# Mutating a minibinder against a bacterial CoA-binding protein

Target, a bacterial CoA-binding protein: MEVVAVIGASSDTNRYSYKAMEMLEEYGHTPVPVHPREEVVRGVKVTHNLGDLAGQKIDTVTVYVNPAISDKYEKDLIAVNPKRVIFNPGAENPRLEAALAKNGIQVENACTLVLLRTNQF

Starting binder: DDELYDASDEEIAERHARAVLRAFRRYLRRARRTGRGRDPREIARRFLEGFRLALEANSGISPRDIARATRRMRRHFRRAIREEERDAR

This is the structural model for those sequences.
């Protein structure tokens, strides 16, 4: 069981990040939705500022936002200091990935839904 | 700005295909290295289902395109299995 921050978590049921919230719950993980404007996703209160999670034990951060947005999370990601950060298809950010790796954070380009479905999460 | 990305249906399917194939090849290498793992063909079916589910999570990709991408992915998995079996000794 992991505590998983979902950057770009959405209440729109047609989004990958919504399905990620659902499947994380289904597979026995604790999702923490992160989004600047959403209030609640799947009954979980949304964290608007990723930096507010610093000091909590976050095992994994999974990224569902484009590089222009994820670049702005660099400082907060380092402060949260998760064991790993997953960049889902379309969210790949080589510059940020390199910066995180330099700070001892594992980075992975993968589809979170597939990792969950195949027991590779 | 809270969207995962704004890409064509074809590009989305290709990006997922690459990520899924990487995960499948990693599974096969780990299974060979540890001597632990399911029948490669059984696990390939699970990876294909996960791939299909991921594409279906995006309402912008048609069922026809998803089916086509899934068929292509199955061929990639078959090739990956043959390559791993050839490398095993």
């Amino acid at each position: 069981m992991e505590v998983v921050a979902v950057i770009g978590a959405s209440s729109d049921t047609n989004r990958y990040s919504y399905k990620a919230m659902e499947m994380l719950e289904e597979y026995g993980h604790t999702p923490v939705p992160v989004h600047p404007r959403e209030e609640v996703v799947r009954g979980v209160k949304v964290t608007h500022n990723l930096g507010d999670l610093a000091g909590q034990k976050i095992d994994t951060v999974t990224v569902y936002v484009n590089p222009a947005i994820s670049d702005k999370y660099e400082k907060d990601l380092i402060a949260v200091n998760p064991k790993r950060v997953i960049f889902n298809p379309g969210a790949e950010n080589p510059r940020l990935e390199a910066a995180l790796a330099k700070n001892g954070i594992q980075v992975e380009n993968a589809c979170t839904l597939v990792l969950l479905r195949t027991n590779q999460f | 700005d809270d969207e995962l990305y704004d890409a064509s249906d074809e590009e989305i399917a290709e990006r997922h295909a690459r990520a899924v194939l990487r995960a499948f090849r990693r599974y096969l290498r780990r299974a060979r290295r540890t001597g632990r793992g399911r029948d490669p063909r059984e696990i390939a079916r699970r990876f294909l289902e996960g791939f299909r589910l991921a594409l279906e999570a995006n309402s912008g990709i048609s069922p026809r395109d998803i089916a086509r991408a899934t068929r292509r992915m199955r061929r990639h998995f078959r090739r990956a299995i043959r390559e791993e079996e050839r490398d095993a000794r």

All structures and outcomes here are computed rather than measured, with changes in binding reflecting how a prediction model scores each variant's interface.

## 1. What does A23I do in the binder's first helix?

The modelled interface improves. Alanine only grazes target Q120, whereas isoleucine reaches target A110 and L115, probably covering more nonpolar surface. Binder A54 also gains contact with target L113, although binder H16 loses target C111. A23I enters the baseline, the best design so far.

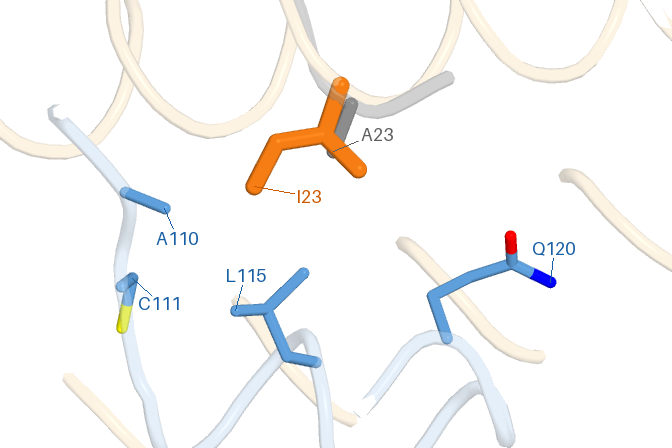
A23I beside target A110, C111, L115 and Q120, with the old side chain gray, the new one orange and target residues blue. Each close-up shows one of several predicted models, with close polar atoms joined by dashes; the text goes by what most predictions agree on, which may be fewer bonds.

## 2. How does A54E fare in the second helix?

Predicted affinity falls sharply, and the mutation is dropped. A54 rests against target L113 and makes a backbone hydrogen bond to target Y16. With glutamate, the model cannot place the binder confidently, perhaps because this nonpolar site suits neither its length nor its charge.

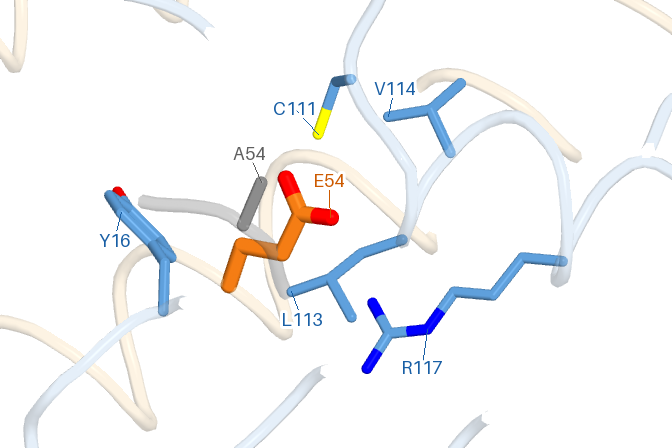
A54E near target Y16, C111, L113, V114 and R117.

## 3. What about A54F?

It ranks far lower, again with no reliable complex. Phenylalanine is hydrophobic, but its ring is probably too large for the space alanine occupies by target Y16 and L113. The baseline stands.

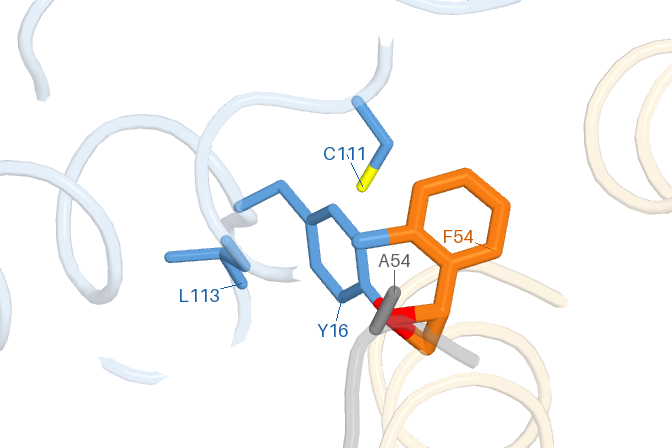
A54F near target Y16, C111 and L113.

## 4. And A54V?

Predicted affinity rises. Valine preserves the backbone hydrogen bond and the L113 contact while nestling against target Y16, C111 and V114. A compact, branched side chain seems to fill the site without crowding it. Elsewhere, binder I23 gains target V114 as binder F47 loses it, and binder D2 and S59 lose contacts. A54V is kept.

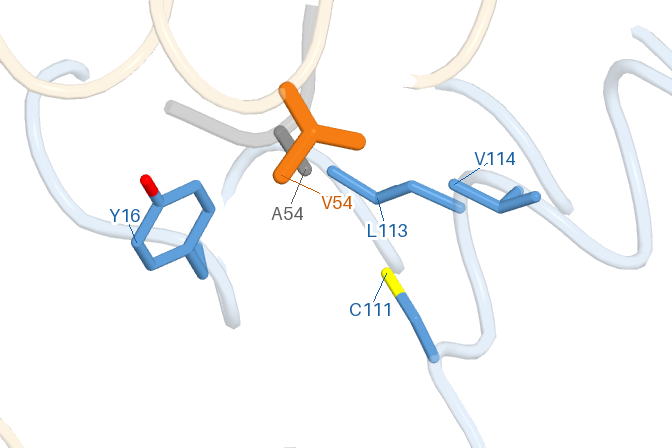
A54V among target Y16, C111, L113 and V114.

## 5. What follows from A19S/V20A in the first helix?

The modelled interface deteriorates, so neither is kept. Serine adds a hydrogen bond to the backbone of target C111, which alanine merely brushes. However, shortening V20 nearly removes its contact with target V114, and binder V54 loses C111. Lost packing may outweigh the new bond, but this step cannot separate the mutations.

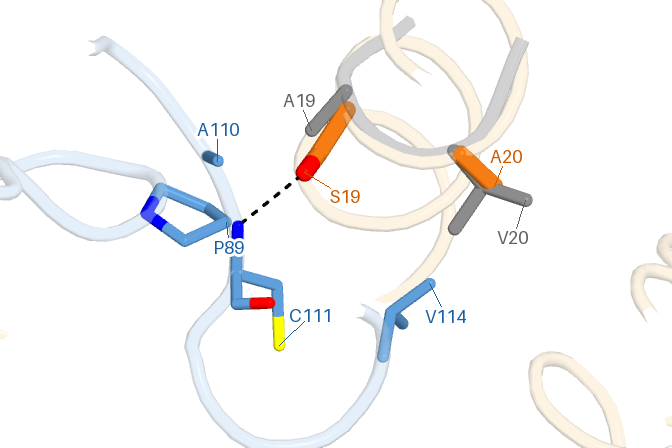
A19S/V20A near target P89, A110, C111 and V114.

## 6. What does R46A do in the second helix?

The variant is far inferior by the score, and its placement is uncertain. R46 only skims target R117, T118 and N119, so its contacts do not explain the loss. Arginine stays.

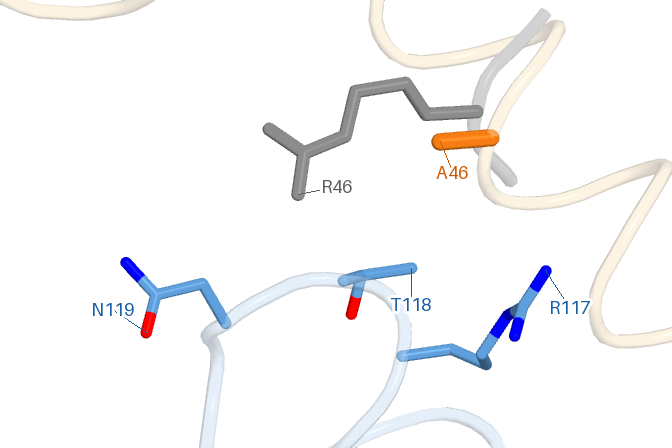
R46A near target R117, T118 and N119.

## 7. How does R26L fare in the first helix?

Predicted affinity drops steeply, leaving no dependable binding position. R26 forms a salt bridge with target E108, which leucine cannot replace. That charge pair likely helps anchor the helix, and the baseline retains it.

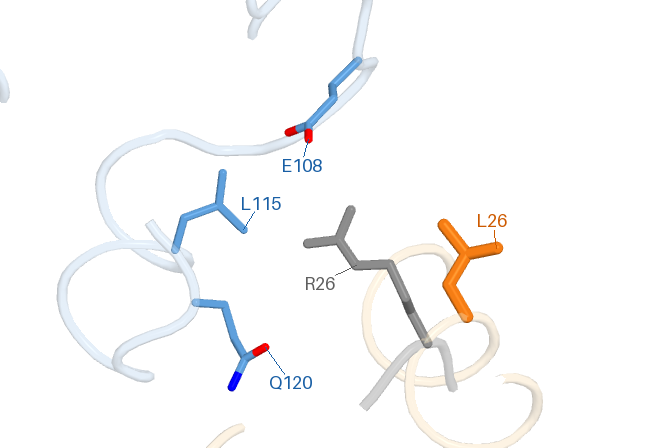
R26L near target E108, L115 and Q120.

## 8. What happens with F47K in the second helix?

It ranks much lower and is discarded. The F47 ring lies against target T118, whereas the lysine variant has no trustworthy docked structure. A flexible, charged side chain probably substitutes poorly for aromatic packing, and may also disturb the binder's fold.

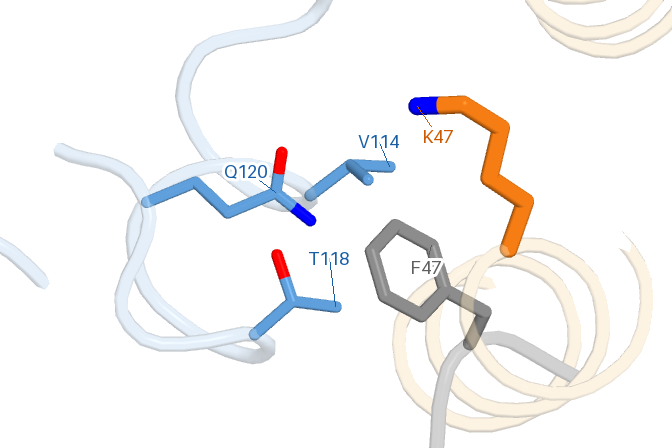
F47K near target V114, T118 and Q120.

## 9. What about R46M?

The modelled interface deteriorates badly, again without a credible complex, so R46 remains. Methionine offers length without charge, hinting that arginine's charged tip matters. Its faint contacts with target R117, T118 and N119 do not reveal why.

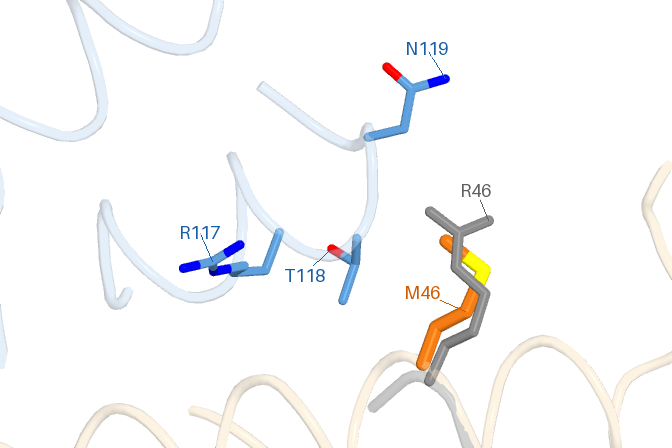
R46M near target R117, T118 and N119.

## 10. What does F51Y change in the second helix?

Predicted affinity falls, and the baseline is unchanged. Both rings make only glancing contact with target V114, but binder I23 loses its own contact with that residue. The added hydroxyl may act indirectly, by shifting the binder's helices.

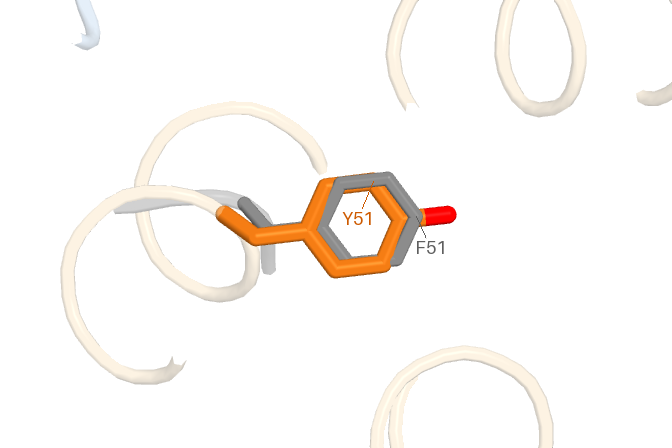
F51Y, with no target residue close enough to be drawn.

## 11. How does R15H/L53A, spanning both helices, fare?

The pair is far inferior by the score and is set aside. Binder R15 lies along target P89 and G90, and binder L53 leans on target R117. Shortening both leaves the model unsure where the binder sits, and either mutation could be responsible.

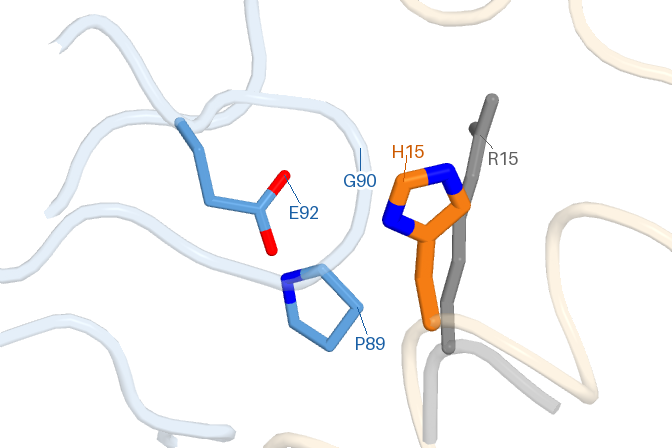
R15H near target P89, G90 and E92.

## 12. What does E3A/L4A do in the N-terminal loop?

The variant ranks lower and is not retained. E3 forms a salt bridge with target R15, while L4 nestles against target Y64, V65, N66 and A91. Neither alanine holds a steady contact, and binder I23 loses target V114. The loop appears to contribute, though its charge and packing are not tested separately.

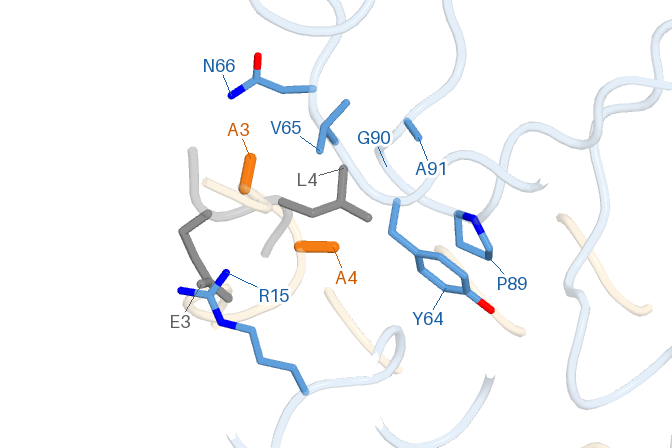
E3A/L4A near target R15, Y64, V65, N66 and A91.

## 13. What happens with V20F?

Predicted affinity plunges, and no convincing complex emerges. Valine sits against target V114, where a phenyl ring probably needs more room than is available. The baseline keeps V20.

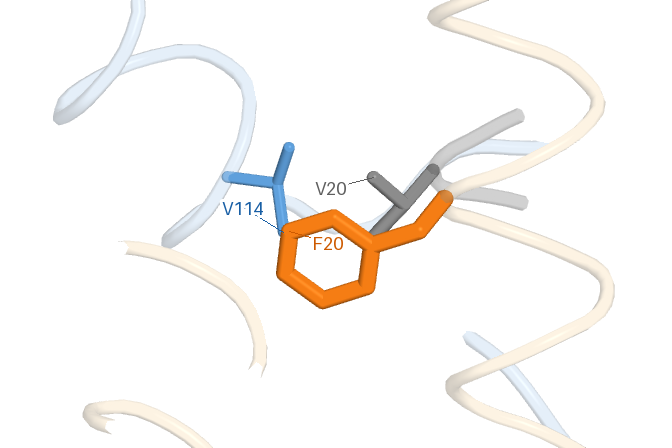
V20F beside target V114.

## 14. How does N58W fare in the loop after the second helix?

It ranks far lower, with no settled binding position, and is dropped. N58 makes only light contact with target Y16. Tryptophan might crowd the tyrosine or distort the loop, but the contacts cannot say.

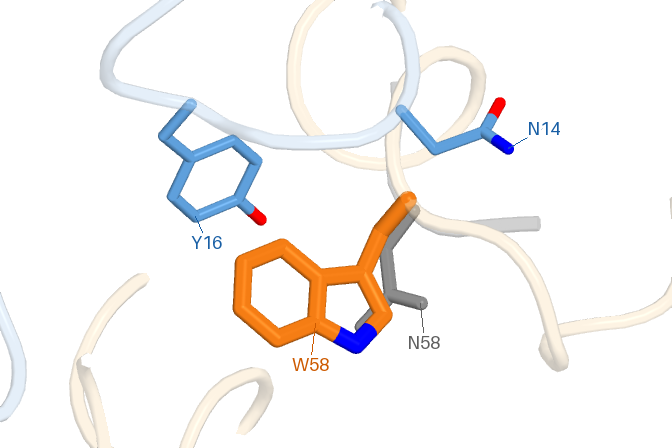
N58W near target N14 and Y16.

## 15. What follows from I23T/L53E?

The modelled interface improves greatly, and both mutations join the baseline. Glutamate turns leucine's packing against target R117 into a salt bridge, and binder A57 gains a backbone hydrogen bond to target K19. Threonine only brushes target A110 and L115, giving up isoleucine's closer contact with those residues and with target V114 and Q120. The charge pair is a plausible source of the gain, but neither mutation is tested alone.

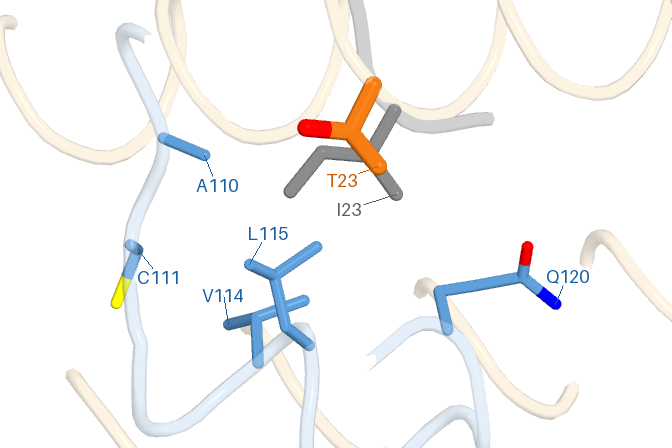
I23T near target A110, V114, L115 and Q120.

## 16. What does I12V do in the first helix?

Predicted affinity is essentially unchanged, so I12 stays. The shorter valine draws back from target Y16, binder V54 loses target V114, and the bond between binder A57 and target K19 disappears. These contacts seem to count for little here.

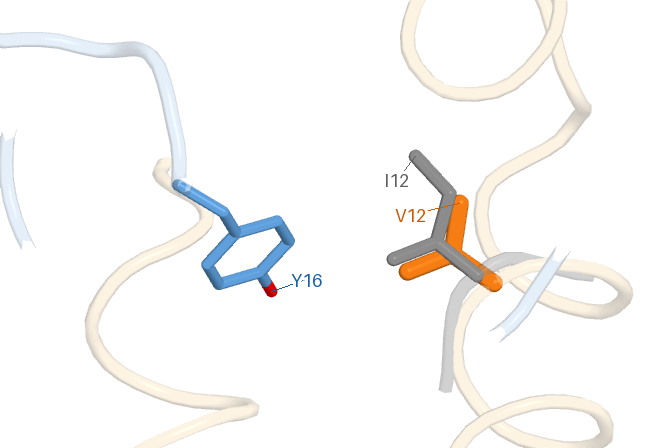
I12V beside target Y16.

## 17. What about G50A in the second helix?

The variant is superior by the score and becomes the baseline. Glycine scarcely reaches target V114 and R117, whereas alanine's methyl group meets both. It probably fills a small gap, and alanine also favors helices. The gain comes although binder F47 loses target Q120, V54 loses target V114, and A57 loses its bond to target K19.

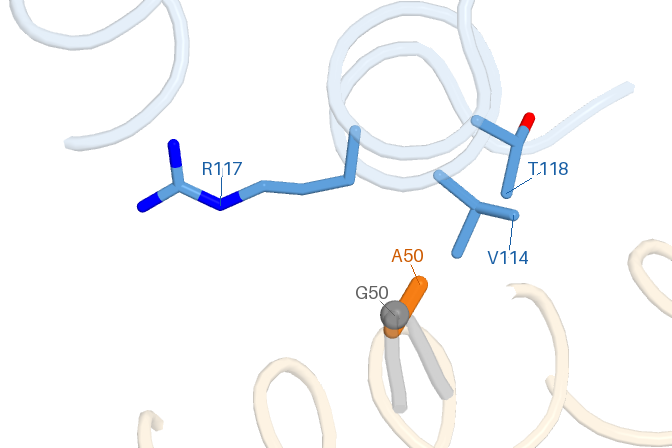
G50A beside target V114, R117 and T118.

## 18. What does A19S do alone?

It ranks about the same and is not adopted. Serine trades alanine's contact with target A110 for one with target P89 and a hydrogen bond to the target's C111 backbone, while binder I12 gains contact with target Y16. The bond may only repay the cost of burying a hydroxyl. This points toward V20A as the liability in step 5, although the baseline has since changed.

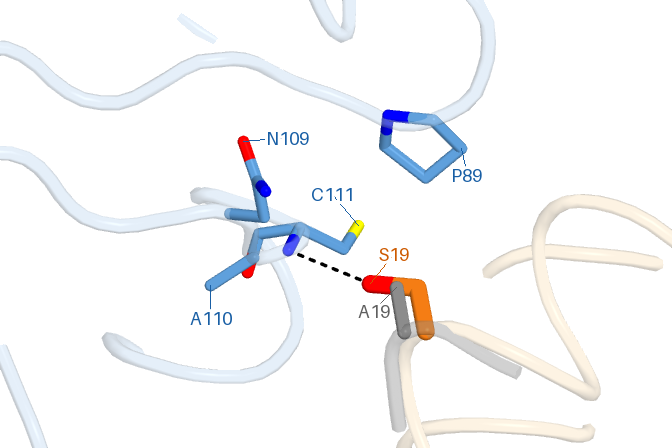
A19S near target P89, N109, A110 and C111.

## What the predictions favor

The best design comes from step 17 and carries A23T/G50A/L53E/A54V. It ranks far above the start, with a confidently predicted interface.

Final binder: DDELYDASDEEIAERHARAVLRTFRRYLRRARRTGRGRDPREIARRFLEAFREVLEANSGISPRDIARATRRMRRHFRRAIREEERDAR

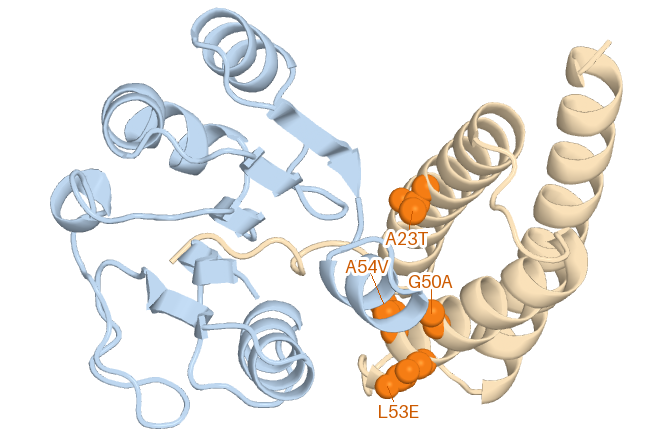
The final complex, with the target pale blue, the binder pale orange and side chains that differ from the start as orange spheres.

The predictions favor compact nonpolar side chains at the center: binder V20 and A50 against target V114, and binder V54 against target Y16, C111 and L113. Binder F47 supplies an aromatic ring against target V114 and T118. Position 23 accepts isoleucine or, alongside E53, threonine, while position 19 tolerates alanine or serine.

Around this center, they favor complementary charges, with binder R26 facing target E108 and binder E53 facing target R117. Binder E3 and L4, tested only together, add a salt bridge to target R15 and packing by target Y64 to N66. Binder R15 and H16 lie against target P89, though neither is tested alone. Arginine is preferred at binder position 46 for reasons the contacts leave open.

The changes to avoid, by these predictions, are large aromatics at binder positions 20, 54 and 58, lysine at 47, glutamate at 54, tyrosine at 51, and loss of the arginine at 26 or 46.